# Redesigning a nanobody against HmoA

The target is the heme-degrading monooxygenase HmoA from Burkholderiales: MILEVASLMIRPGGQAAFEAAFEKAQRLIVGIDGYLSHELQHSIEHEHHYTLLIEWRSLEAPTLGFRKSPGFLRWRELLQEHLEVPPSIEHFQAVAAPARAFRPD

The starting nanobody, numbered sequentially along its chain, is: QVQLVETGGGLVQPGGSLKLSCAASGSISSFDIVGWYRQAPGKQRELVATMFRGGSVYSEDSVKGRFTISRDNAKNTVYLQMNSLKPEDTAVYYCNAQDLGWSNEDYWGQGTQVTVSS

Modelled complex:
Amino acid sequence: MILEVASLMIRPGGQAAFEAAFEKAQRLIVGIDGYLSHELQHSIEHEHHYTLLIEWRSLEAPTLGFRKSPGFLRWRELLQEHLEVPPSIEHFQAVAAPARAFRPD
Amino acid sequence: QVQLVETGGGLVQPGGSLKLSCAASGSISSFDIVGWYRQAPGKQRELVATMFRGGSVYSEDSVKGRFTISRDNAKNTVYLQMNSLKPEDTAVYYCNAQDLGWSNEDYWGQGTQVTVSS
Repeated sequence: MILEVASLMIRPGGQAAFEAAFEKAQRLIVGIDGYLSHELQHSIEHEHHYTLLIEWRSLEAPTLGFRKSPGFLRWRELLQEHLEVPPSIEHFQAVAAPARAFRPD
Repeated sequence: QVQLVETGGGLVQPGGSLKLSCAASGSISSFDIVGWYRQAPGKQRELVATMFRGGSVYSEDSVKGRFTISRDNAKNTVYLQMNSLKPEDTAVYYCNAQDLGWSNEDYWGQGTQVTVSS
């Protein structure tokens, strides 16, 4: 499992329009092979900052699967005008021993 | 436009080593991701190892500890050191460079054959 985190900086005053555009755009990622889940979060401290979290089965799913699909072109069309800058994107994987194993003691 | 050319493939015995090279016609430091993929006969292309702009690496579990990706930005070259080779590593190995921005640039080499056989 790979977590993709996209930092989205929205043009001032455009939050409602962006959220409406995202409602349409999110349909383009759910059909991609390797997609698992996503969540869009709005920053409490910075009203124009959103974080999009997407879980993927593999690193190839977003980097080759989604980005080479026709859906990516539509995704860009729907979202590009709402952002001040292109998304800042990073990929994460679980730390090999991060599970705090439940211990009875 | 960037061209990628792989070299270093060949026939090797199980347990042997090979070093693949991918020479780029332009700066590889300008891409978000550079790396190696492979495709065995009748299978889909799969990720082997990638390196991100900041130098961190990601490798498929089956090759961790055996394969090491590296790069030389001054030579615009990406390497794959393959040790402890197994018959299941037999494939065509491809070099890739890509961006994650809106431009969505994506470049592939023509591939180099690696065959692990006794």

All structures and binding effects described here come from computer prediction, not from laboratory measurement.

## Trial 1: Y58→L

The binder's Y58, in CDR2, rests against target I2, L59 and Q93. Built from the starting design, our first baseline, the Y58→L variant is the weaker predicted binder.

Leucine only grazes target E60, and binder L47 loses its backbone hydrogen bond to that residue. The smaller side chain probably cannot span the ring's patch, so Y58 stays.

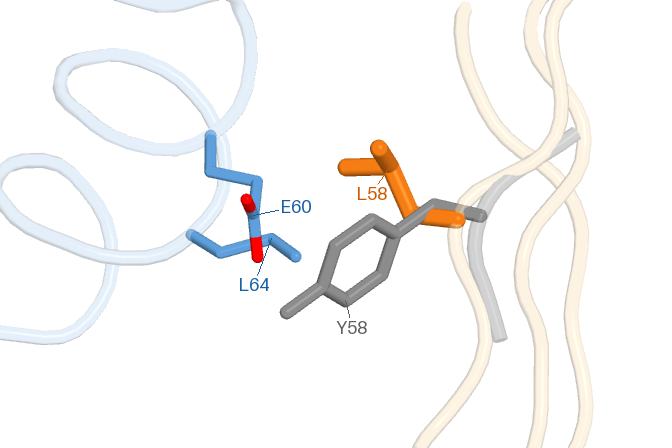
Y58→L near target E60 and L64, with the old binder laid onto the new pose, the old side chain gray, the new one orange and target residues blue. Only one of the repeated predictions is pictured each time, with dashes for its possible hydrogen bonds; the description keeps to bonds found in a majority of the models.

## Trial 2: N104→F

In CDR3, N104 hydrogen-bonds to the backbone of target R67 and touches R67 and F72. With N104→F, the binder is expected to end up binding far worse.

No reliable pose emerges. A rigid ring may be too bulky here, and it cannot replace the amide's hydrogen bond. The baseline stands.

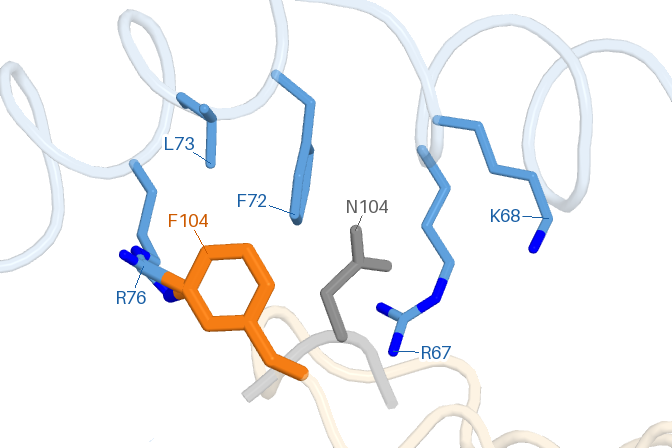
N104→F with target R67, K68, F72, L73 and R76.

## Trial 3: I33→M + L100→Y

I33 in CDR1 touches target T63, while L100 in CDR3 lies against target R67 and bonds to it through the backbone. Once both changes are made, the binder is predicted to grip more tightly than the baseline.

M33 still meets T63. Y100 keeps the backbone bond and reaches target I89 and H91, on a strand. That added surface may help, but neither change can be credited alone. Both enter the baseline.

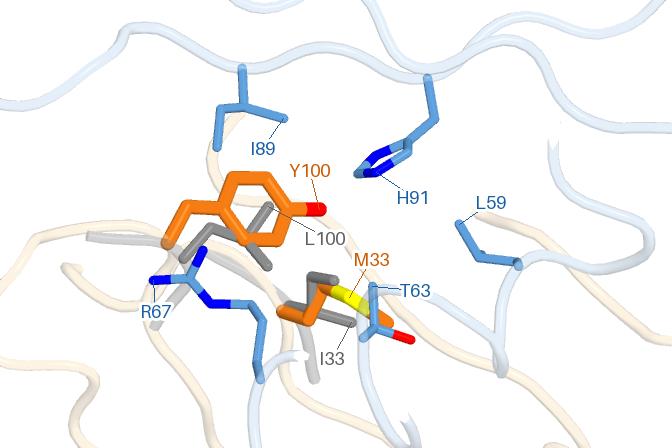
I33→M + L100→Y with target L59, T63, R67, I89 and H91.

## Trial 4: Y100→L + W102→R

Y100 contacts target R67, I89 and H91. W102, also in CDR3, nestles among target R76, L79, Q80, P86 and P87. With Y100→L + W102→R, modelled binding drops sharply.

The variant has no trustworthy pose and is discarded. Placing a charge in tryptophan's largely nonpolar site is a plausible cause, though the two changes are not separated here.

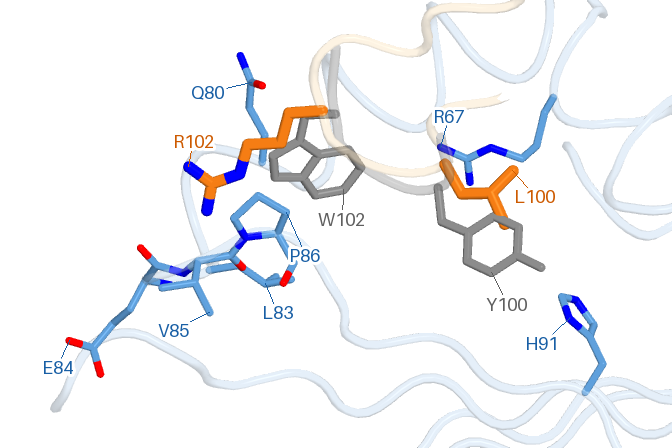
Y100→L + W102→R laid onto the earlier pose, with target R67, Q80, L83, E84, V85, P86 and H91.

## Trial 5: N104→W

N104 now hydrogen-bonds to both the backbone and side chain of target R67, and still touches F72. Predicted binding after N104→W is greatly reduced.

As with phenylalanine, no dependable pose forms, suggesting that a large aromatic does not fit here in this arrangement. The baseline is unchanged.

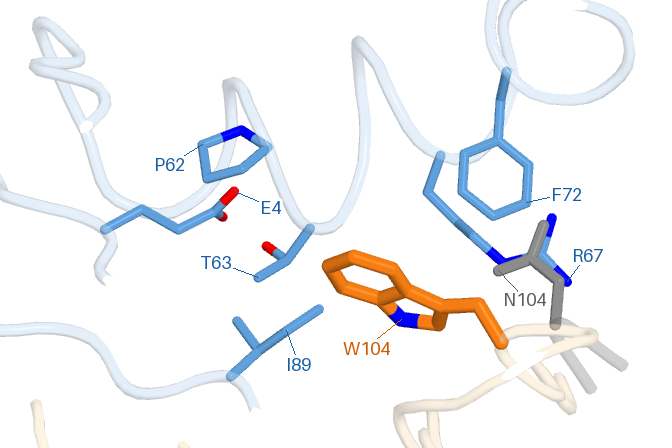
N104→W with target E4, P62, T63, R67, F72 and I89.

## Trial 6: D99→N

D99 in CDR3 only brushes target R67. The D99→N variant is the stronger predicted binder and becomes the baseline.

N99 makes a backbone hydrogen bond to R67, and the pose shifts. Binder Y37 leaves target L64 to hydrogen-bond with K68, while binder L47 and T50 move onto L64. Removing an acid near an arginine might seem costly, but this one formed no salt bridge, and a neutral amide may let the loop settle closer.

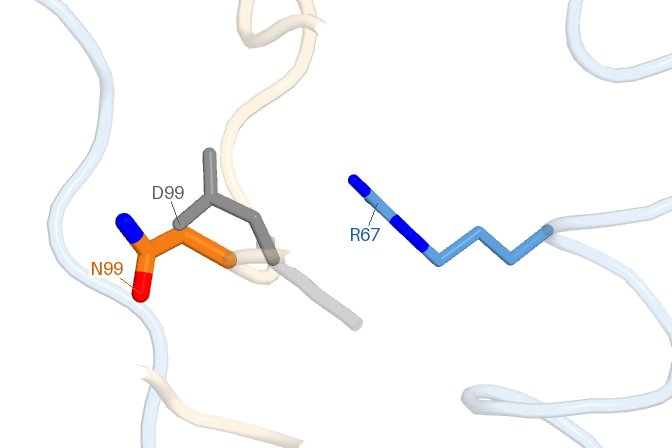
D99→N with target R67.

## Trial 7: G101→Y

G101 in CDR3 hydrogen-bonds to target R67 through its backbone. With G101→Y, the binder is computed to end up binding far worse.

No credible pose results. Glycine takes little room and allows backbone angles that other residues resist, so tyrosine may crowd or distort the loop. G101 stays.

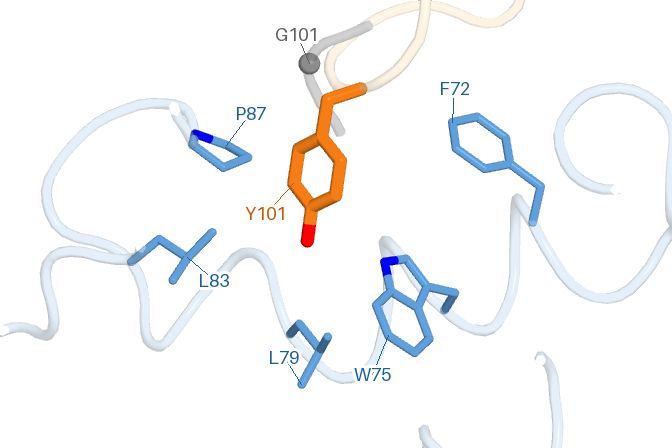
G101→Y with target F72, W75, L79, L83 and P87.

## Trial 8: N104→S

In the shifted pose, N104 only skims target R76. Once N104→S is made, the binder should grip about as tightly as the baseline, according to the prediction.

Serine has faint contact with target R67 and R76. Apparently neither small polar residue contributes much in this pose, and N104 is retained.

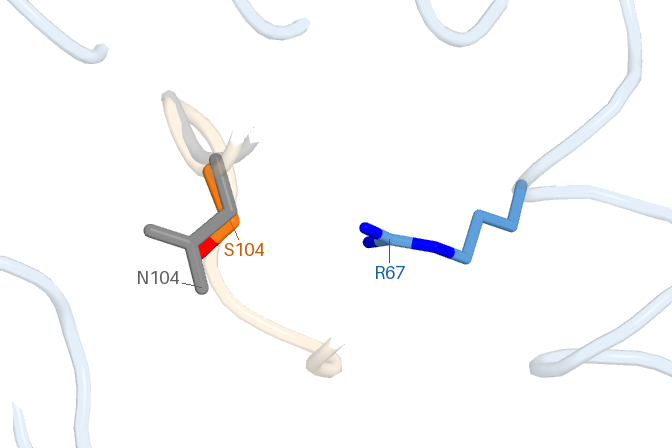
N104→S with target R67.

## Trial 9: Y100→L

Y100 leans on target T63, I89 and H91, with a backbone bond to R67. With Y100→L alone, modelled binding rises, giving a new baseline.

Leucine keeps only the H91 contact, but the pose shifts again. Binder Y37 trades its hydrogen bond to target K68 for one to T63, and joins binder R45 against target L64. The smaller residue may let the framework seat better. Tyrosine's value in trial 3, if any, seems to depend on context, and W102→R now looks the likelier culprit in trial 4.

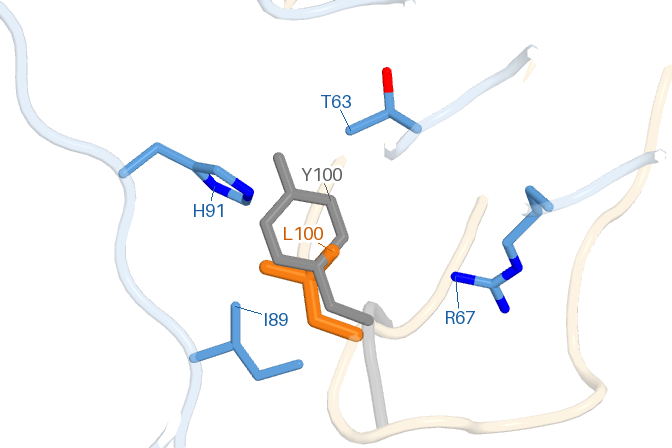
Y100→L with target T63, R67, I89 and H91.

## Trial 10: E105→D

E105 in CDR3 bonds to target R67 through its backbone. Predicted binding after E105→D is essentially unchanged.

Aspartate keeps both the bond and the charge, which may be why shortening the side chain matters little. The baseline keeps E105.

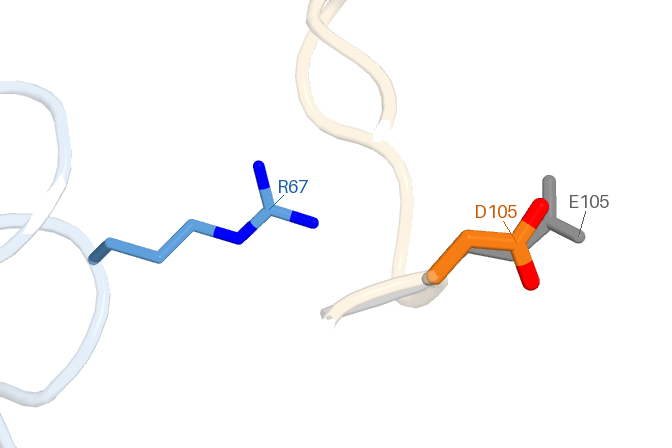
E105→D with target R67.

## Trial 11: W102→M + D106→W

W102 now sits among target L8, W75, L79, L83 and P87, with a backbone bond to R76. D106, also in CDR3, lies against target R67. The W102→M + D106→W variant is by far the weaker predicted binder.

It yields no reliable pose and is dropped. Methionine may underfill the hydrophobic pocket, tryptophan may crowd R67, or both.

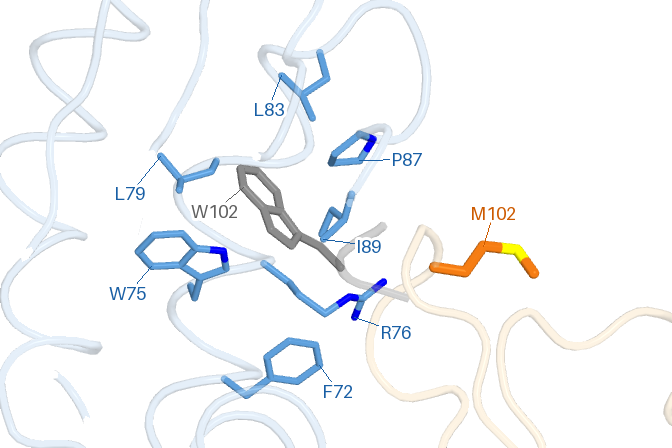
W102→M laid onto the earlier pose, with target F72, W75, R76, L79, L83, P87 and I89.

## Trial 12: N99→L + S103→T

CDR3 residues N99 and S103 each make a backbone hydrogen bond to target R67. With both replaced, the binder is expected to end up binding worse.

Both bonds survive and others appear, although binder D106 loses touch with R67 and binder N104 swaps packing against target R76 for a hydrogen bond. These contacts do not clearly explain the decline. Neither change is kept.

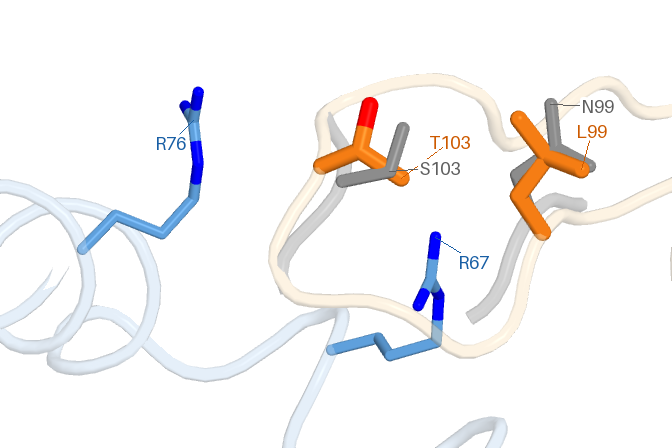
N99→L + S103→T with target R67 and R76.

## Trial 13: Q98→Y

Q98 in CDR3 hydrogen-bonds to the backbone of target T63, and both touches and bonds to R67. Once Q98→Y is made, the binder is predicted to grip more loosely than the baseline.

Tyrosine keeps the T63 bond and lies against target R67 and K68, but the R67 bond goes, as does binder Y37's bond to T63. Glutamine's slim amide seems better suited to bridging the two target residues, and it stays.

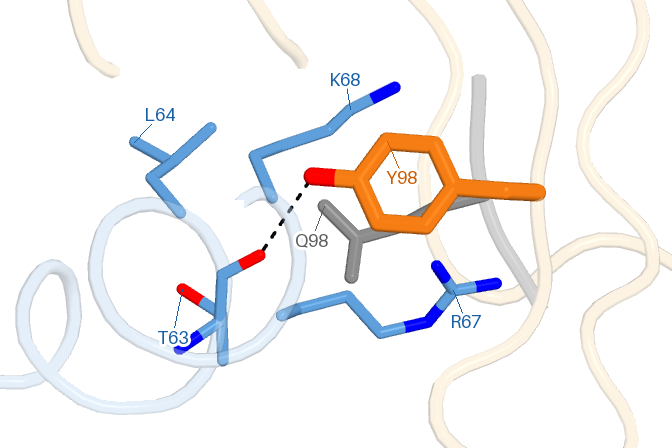
Q98→Y with target T63, L64, R67 and K68.

## Trial 14: D106→Q

D106 rests against target R67. With D106→Q, modelled binding drops.

Glutamine makes only glancing contact with target T63 and R67. Losing a negative charge beside the arginine probably costs attraction, so D106 remains.

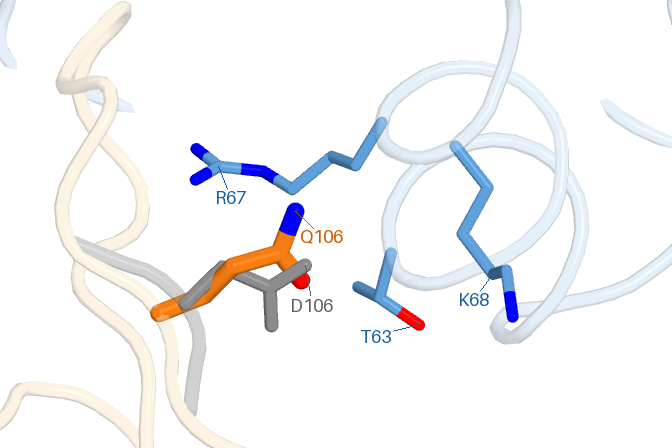
D106→Q with target T63, R67 and K68.

## Trial 15: R53→K

R53 in CDR2 has no consistent contact with the target. Predicted binding after R53→K is about the same.

Lysine makes no lasting contact either, as one might expect of a like-for-like swap away from the interface. The baseline keeps R53.

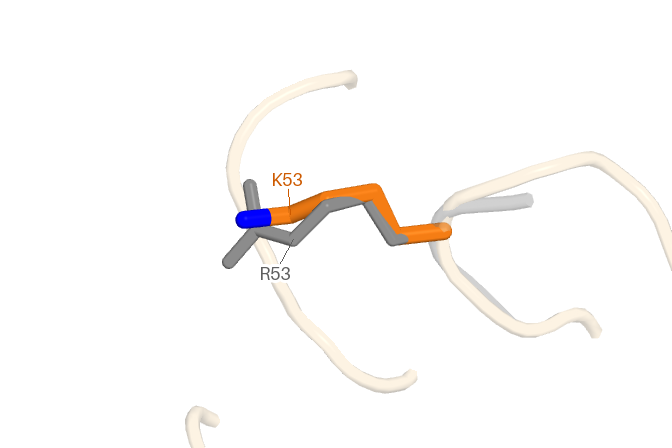
R53→K, with no target residue close enough to draw.

## Trial 16: S103→F

S103 bonds to target R67 through its backbone. The S103→F variant is much the weaker predicted binder.

The ring reaches target R76, Q80, L83 and P87, but this position's R67 bond disappears, along with binder Y37's bond to target T63. Phenylalanine may compete for the site that binder W102 occupies, so new contacts need not mean a better fit. S103 stays.

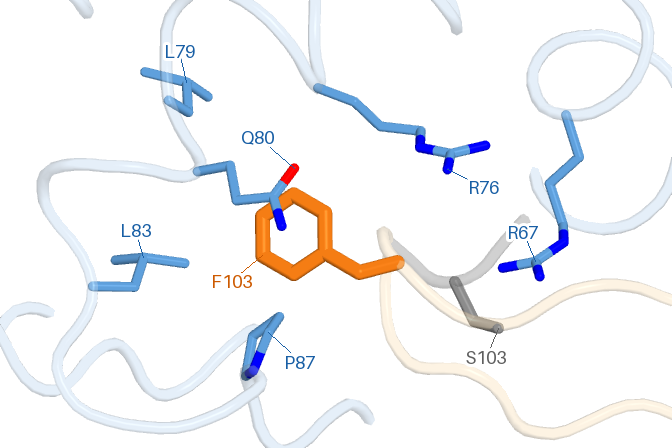
S103→F with target R67, R76, L79, Q80, L83 and P87.

## Trial 17: N104→L

N104 now lies against target R76. With N104→L, the binder is computed to end up binding better, and the change joins the baseline.

Leucine touches the same residue, so the contacts alone do not explain the gain. It may cover the nonpolar stretch of arginine's side chain better than asparagine or serine, without the bulk of the aromatics tried in the earlier pose.

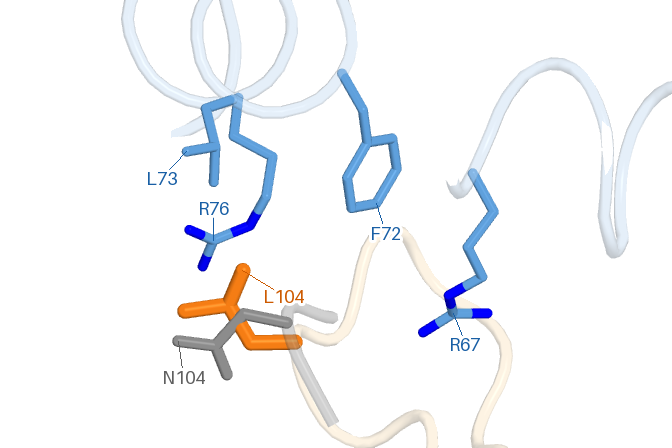
N104→L with target R67, F72, L73 and R76.

## Trial 18: G101→S

G101 lightly touches target P86, P87 and I89. Once G101→S is made, the predicted grip is looser than the baseline's.

Serine presses against P87, while binder D106 loses contact with target R67. As with tyrosine, adding a side chain may disturb the loop's shape. Glycine stays.

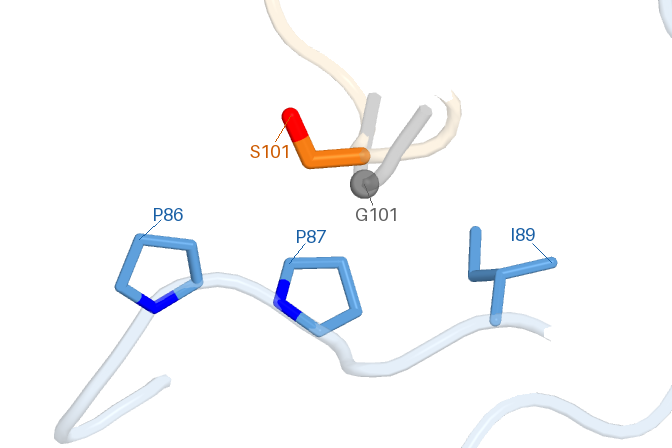
G101→S with target P86, P87 and I89.

## The final design

The best design is the one from trial 17: QVQLVETGGGLVQPGGSLKLSCAASGSISSFDMVGWYRQAPGKQRELVATMFRGGSVYSEDSVKGRFTISRDNAKNTVYLQMNSLKPEDTAVYYCNAQNLGWSLEDYWGQGTQVTVSS

It carries I33→M + D99→N + N104→L, with position 100 back at its original leucine. It is predicted to bind far better than the start, with a confidently modelled interface.

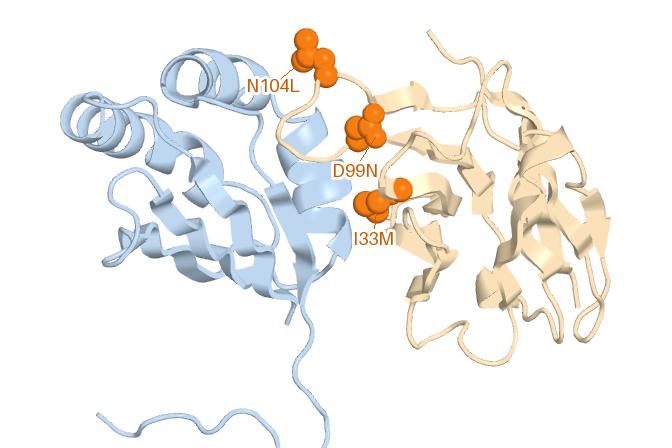
The final complex, with the target pale blue, the binder pale orange and side chains that differ from the start as orange spheres.

## What HmoA wants from a binder

The predictions favor a CDR3 that wraps around target R67. Binder N99, S103 and E105 hold it through backbone hydrogen bonds, Q98 adds an amide that also reaches target T63, and D106 supplies a salt bridge. Position 99 does better with a neutral amide than with an acid.

They also favor tryptophan at binder position 102, filling the hydrophobic pocket of target L8, W75, L79, L83 and P87, though it was only replaced alongside other changes. Around it, the preferred residues are glycine at 101, a small side chain at 103, and leucines at 100 and 104, against target H91 and R76 respectively.

Outside CDR3, binder M33, Y37, R45, L47, Y58 and W108 cover the target helix bearing L59, T63 and L64, and position 58 prefers tyrosine to leucine.

The predictions argue against aromatics at binder positions 98, 101, 103 and 104, against replacing W102, and against removing the charge at 106. Conservative swaps at 53 and 105 make little computed difference.